# A nanobody against HypA: interface design review

The starting design is a nanobody (VHH) that sits across a helix and neighbouring strands of the hydrogenase maturation factor HypA from Bacteroidota. Every structure and outcome here is a computed prediction, not a laboratory measurement.

Target sequence: MKKKHMHELSIAVNIVEIAEEEAKRAGVGEVLEITLEIGSLSGIVREALEFALGEAKKDSVLQNSEIKITEIKAMAKCSSCGNEFEAREVYDPCTKCDNPFSDIISGKDLVVRSIVI

Starting nanobody: EVQLVESGGGLVQPGGSLRLSCAASGRLFRRLSTAWFRQAPGQEREFVAGIRASDGSTLYADSVRGRFTNSRDNSKNTLYLQMNSLRAEDTAVYYCAAVLIAVGYDTKYASGYNYWGQGTLVTVSS

Residues are numbered sequentially along each chain, with no antibody numbering scheme. The binder's CDR1 faces the helix, where its Arg30 and Arg31 form salt bridges with target glutamates. CDR3 lies along a strand, with backbone hydrogen bonds from binder Leu100 to target Val112 and from binder Ala102 and Val103 to target Leu110. Further along the loop, binder Tyr109 meets target Asp103 and Ile105. Each trial is compared with the parent sequence, meaning the best design up to that point.

## Trial 1: G104N

From what the model says, G104N likely diminishes binding. Binder Gly104 only grazes target Asp109, and the asparagine variant cannot be placed reliably. So light a contact does not explain the loss, though the loop may need glycine's small size or flexibility. The mutation is dropped.

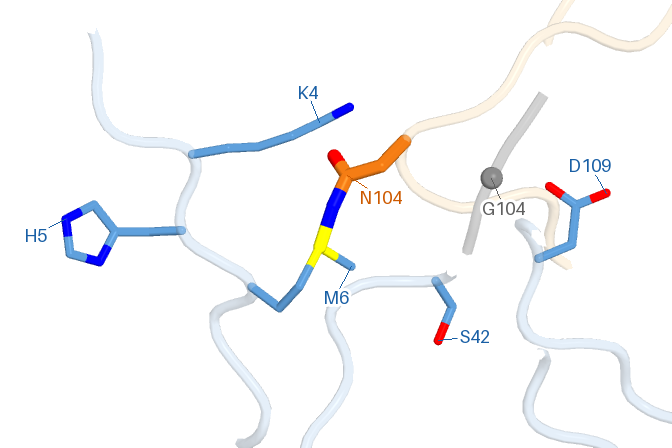
G104N near target Ser42 and Asp109, with the old side chain in gray, the new one in orange and target residues in blue. In every panel, a dashed line is a polar contact in that particular model; a bond that most other predictions lack is treated as absent in the text.

## Trial 2: L100R

Against the parent sequence, L100R is predicted to bind far more weakly. Binder Leu100 rests against target Val112 and pairs with its backbone, whereas the variant has no dependable docked position. A long, charged side chain probably suits this nonpolar spot poorly. Leucine stays.

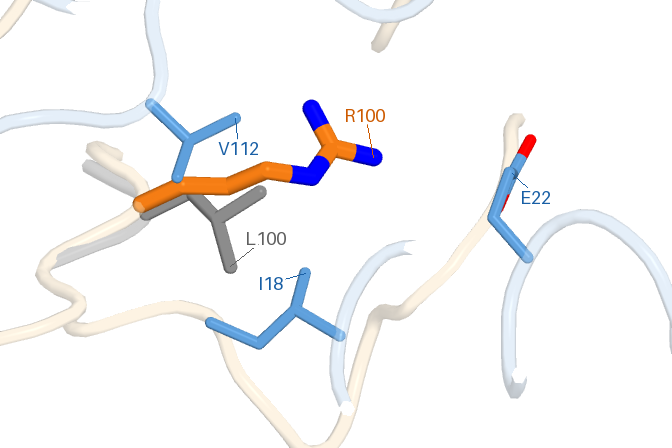
L100R beside target Ile18, Glu22 and Val112.

## Trial 3: G104Q+N114G

With G104Q+N114G in place, the target is expected to be engaged far worse than by the parent sequence. The pair replaces the glycine near target Asp109 and removes the binder side chain lying against target Arg113. The resulting complex is uncertain, and either mutation could be responsible. Neither is kept.

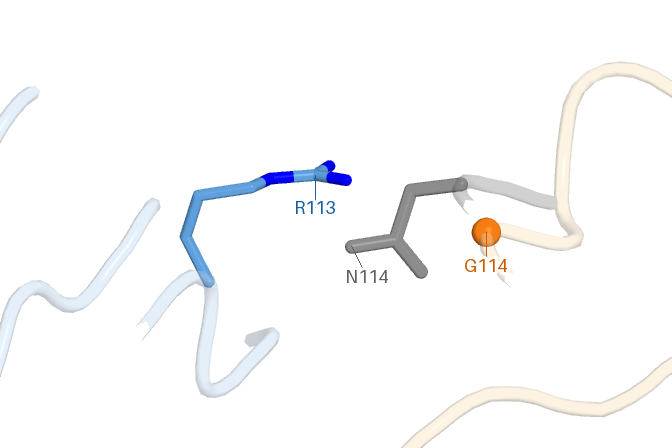
N114G next to target Arg113.

## Trial 4: R30I+L100S

Variant R30I+L100S is predicted to be strongly affinity-lowering. It gives up the charge that pairs binder Arg30 with target Glu21, along with the leucine covering target Val112, and no convincing arrangement emerges. This fits a need for nonpolar bulk at binder position 100, although R30I may contribute. Both are discarded.

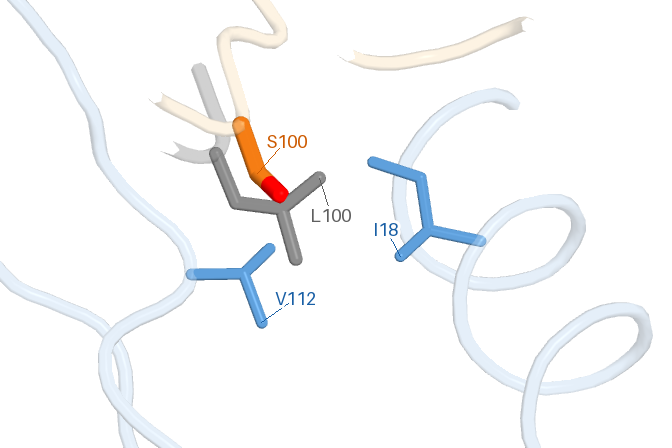
L100S with target Ile18 and Val112.

## Trial 5: V99M

The model indicates that V99M likely diminishes binding by a large margin. Binder Val99 sits against target Val111, but the methionine variant's placement is unresolved. Since both side chains are hydrophobic, the likely problem is shape, with methionine too long for the space. Valine is retained.

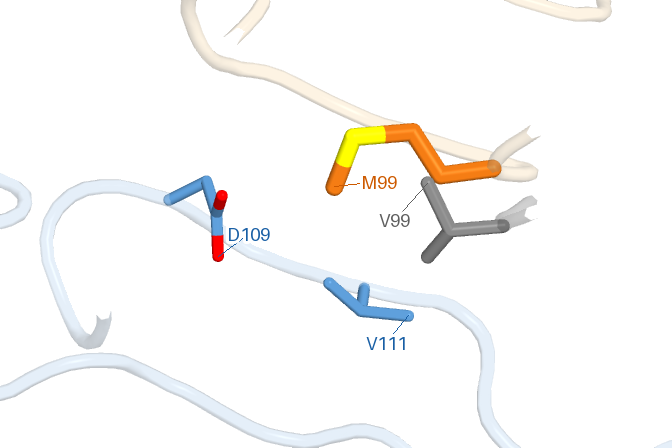
V99M near target Asp109 and Val111.

## Trial 6: A102N

A102N versus the parent sequence comes out far weaker in predicted binding. Binder Ala102 uses its backbone to hydrogen-bond with target Asn14 and Leu110; the variant yields no trustworthy contacts to compare. A polar amide may be hard to accommodate beside target Ile15 and Leu110. The parent sequence stands.

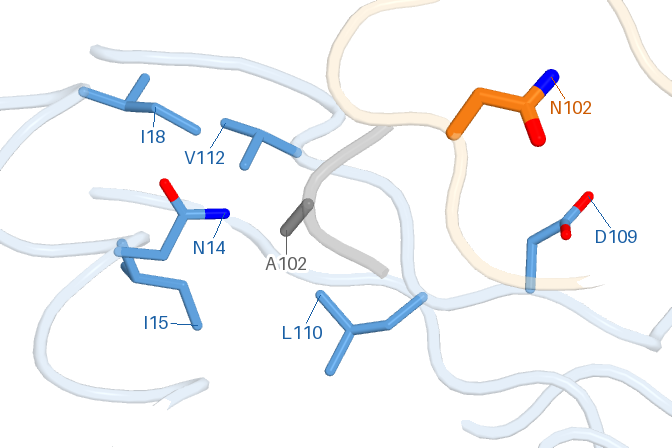
A102N, laid onto the earlier design's pose, among target Asn14, Ile15, Ile18 and Leu110.

## Trial 7: R31Y

With R31Y in place, modelled engagement of the target is far better than with the parent sequence. Binder Arg31 forms salt bridges with target Glu17 and Glu21, hydrogen-bonds to Asn14 and leans on Ile18. Tyrosine keeps the Ile18 contact and hydrogen-bonds to Glu17, so a ring with a polar tip may better suit this partly hydrophobic helix face.

Elsewhere, binder Arg27 takes over from Arg30 in pairing with target Glu21, and binder Ala102 reaches target Ile15. Binder Tyr105 loses its backbone hydrogen bond to target Asp109, and binder Asn114 its packing against target Arg113. R31Y joins the parent sequence.

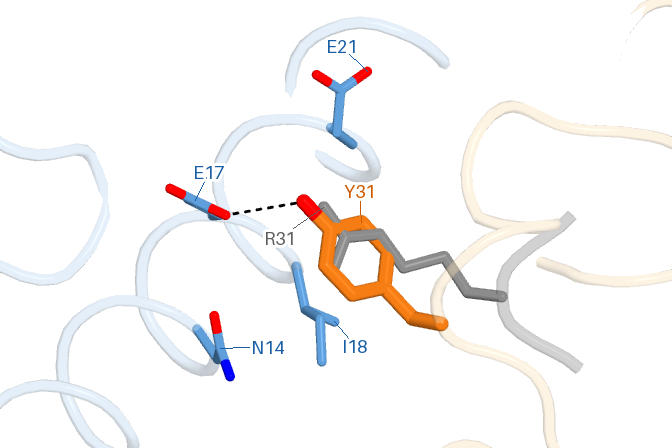
R31Y facing target Asn14, Glu17, Ile18 and Glu21.

## Trial 8: R30E+Y105L

Variant R30E+Y105L is computed to lower affinity sharply. Binder Arg30 now only brushes target Glu17, and glutamate, possibly repelled by the acidic helix, holds no lasting contact. Binder Tyr105 lies against target Lys108 and Asp109, while leucine scarcely reaches Asp109. Binder Val99 also loses target Val111, and binder Tyr109 loses target Asp103. The mutations' effects cannot be separated, and both are dropped.

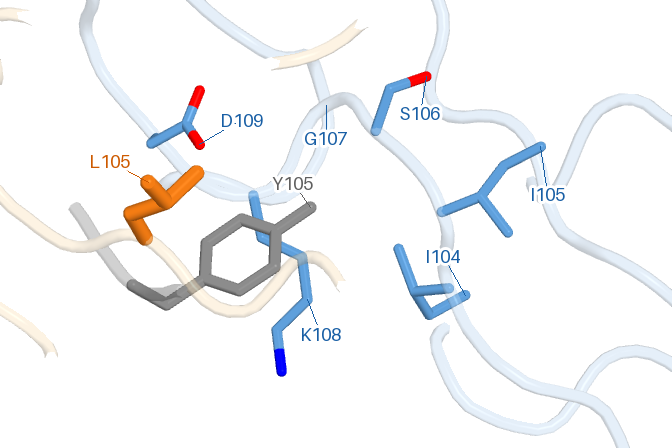
Y105L alongside the target stretch from Ile104 to Asp109.

## Trial 9: Y31V+A102Y

According to the model, Y31V+A102Y likely diminishes binding greatly. Valine cannot reproduce binder Tyr31's hydrogen bond to target Glu17, and tyrosine may crowd the space where binder Ala102 meets target Ile15. Without a reliable structure for the variant, both explanations remain tentative. Neither mutation is carried forward.

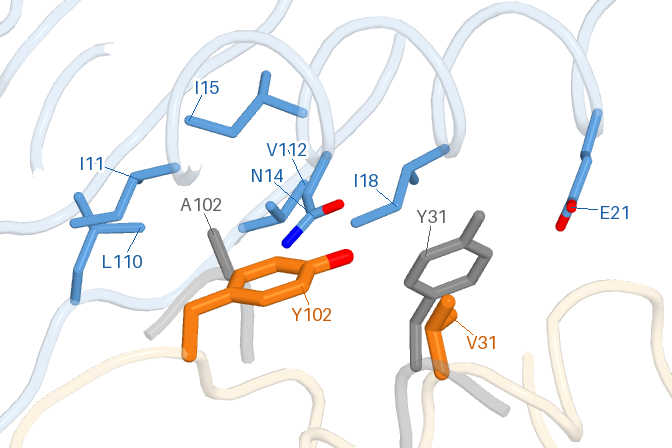
Y31V+A102Y with target Ile11, Asn14, Ile15, Ile18, Glu21 and Leu110.

## Trial 10: I101R+A102V

Compared with the parent sequence, I101R+A102V gives stronger predicted binding. Binder Arg101 keeps isoleucine's contact with target Val111 and adds a salt bridge to Asp109. Binder Val102 preserves the backbone bond to target Leu110 and extends its packing from Ile15 to Ile11, Asn14 and Leu110. Binder Val103 also settles against target Leu110, while binder Tyr105 leaves target Asp109. Charge pairing and fuller hydrophobic packing could each help, and both mutations enter the parent sequence.

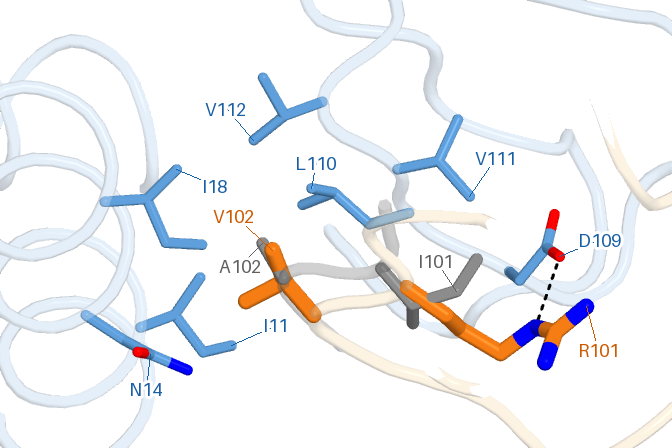
I101R+A102V among target Ile11, Asn14, Asp109, Leu110 and Val111.

## Trial 11: Y109H

With Y109H in place, the target is predicted to be engaged about as well as by the parent sequence. Histidine stays against target Ile105 but gives up tyrosine's hydrogen bond and packing with target Asp103, while binder Tyr105 gains contact with target Lys108. The Asp103 interaction appears dispensable or compensated. Tyrosine stays.

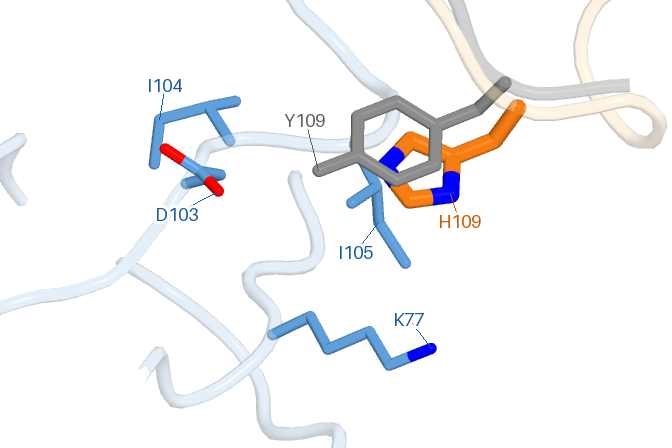
Y109H near target Lys77, Asp103 and Ile105.

## Trial 12: R101Y

Variant R101Y is modelled as affinity-lowering. The salt bridge to target Asp109 disappears, and tyrosine only skims target Ile18, Leu110 and Val111. Binder Tyr105 picks up target Asp109 and Val111, but binder Tyr31 and Val102 lose packing with target Glu17 and Asn14, respectively. This suggests that arginine's charge pairing is useful, and arginine remains.

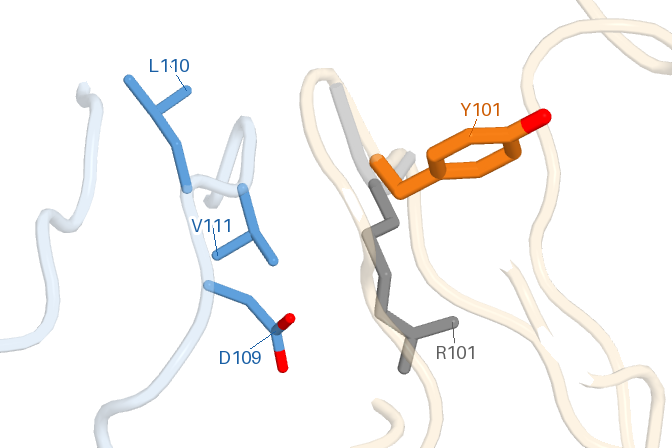
R101Y beside target Asp109, Leu110 and Val111.

## Trial 13: V103G+N114H

From what the model says, V103G+N114H likely enhances binding. Binder Gly103 keeps the backbone bond to target Leu110 while shedding valine's packing against Ile11, Ile44 and Leu110. Binder Asn114 hydrogen-bonds to the backbone of target Arg113; histidine also bonds to that residue and lies against both it and target Val111.

Binder Tyr105 gains packing and a backbone pairing with target Lys108, though binder Val102 loses contact with target Asn14. Glycine may let the loop follow the target more closely, or histidine's added surface may drive the gain. The pair is carried forward together.

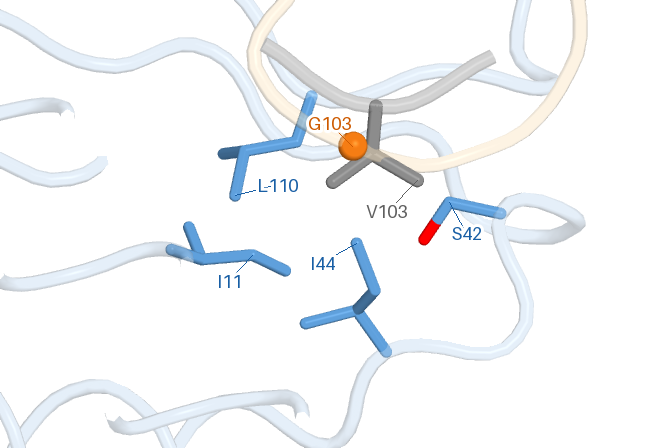
V103G with target Ile11, Ser42, Ile44 and Leu110.

## Trial 14: S111A

Against the parent sequence, S111A is roughly equivalent in predicted binding. Binder Ser111 hydrogen-bonds to the backbone of target Ile105, whereas alanine makes no persistent contact. That bond seems to add little, perhaps because water can substitute for it. Serine is kept.

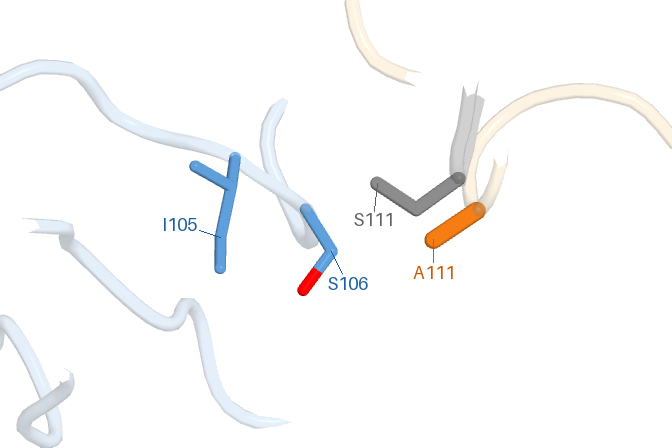
S111A next to target Ile105 and Ser106.

## Trial 15: R27Q+G112D

With R27Q+G112D in place, expected engagement is worse than with the parent sequence. Binder Gln27 still touches target Arg25 and avoids arginine's like-charge approach to Lys24, but loses the Lys24 packing and the salt bridge to target Glu21. Binder Gly112 has no stable contact, and aspartate there brings negative charge close to target Asp109. Either change could be costly, and neither is adopted.

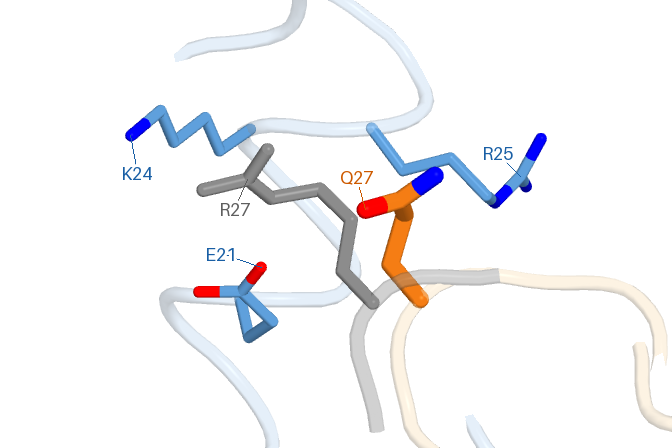
R27Q near target Glu21, Lys24 and Arg25.

## The final design and what HypA wants

The best design comes from trial 13 and carries R31Y+I101R+A102V+V103G+N114H. It is predicted to bind far better than the starting nanobody, with a confidently modelled interface.

Final sequence: EVQLVESGGGLVQPGGSLRLSCAASGRLFRYLSTAWFRQAPGQEREFVAGIRASDGSTLYADSVRGRFTNSRDNSKNTLYLQMNSLRAEDTAVYYCAAVLRVGGYDTKYASGYHYWGQGTLVTVSS

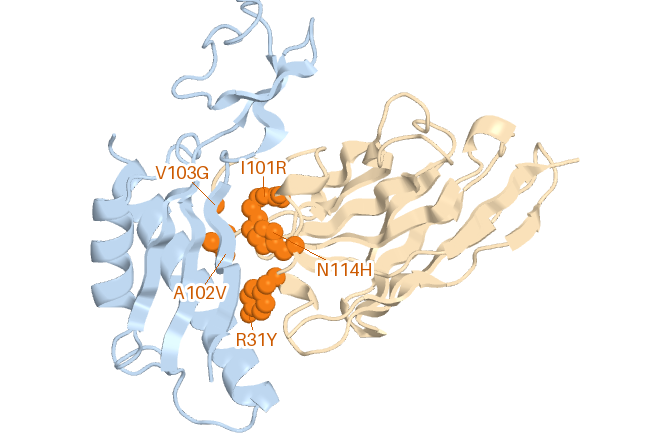
The whole final complex, with the target in pale blue, the binder in pale orange and side chains that differ from the start as orange spheres.

The predictions favor a CDR3 whose backbone pairs with target Lys108, Leu110 and Val112. Along it, they prefer closely fitting hydrophobic side chains: binder Val99 against target Val111, binder Leu100 against target Ile18 and Val112, and binder Val102 among target Ile11, Ile15 and Leu110. On the helix, binder Tyr31 provides the only gain traced to a single mutation.

Around this core, the predictions favor arginines at binder positions 101 and 27, facing target Asp109 and Glu21, although position 27 is only varied in a pair. Binder Gly103 and His114 are favored together, and binder Tyr105 appears worth keeping against target Lys108. Binder positions 109 and 111 tolerate histidine and alanine, respectively.

In the binder, the predictions argue against methionine at 99, arginine at 100, tyrosine at 101, and asparagine at 102 or 104. Paired mutations also caution, less directly, against serine at 100, a large ring at 102, glutamine at 104, and acidic side chains near target Glu17 or Asp109.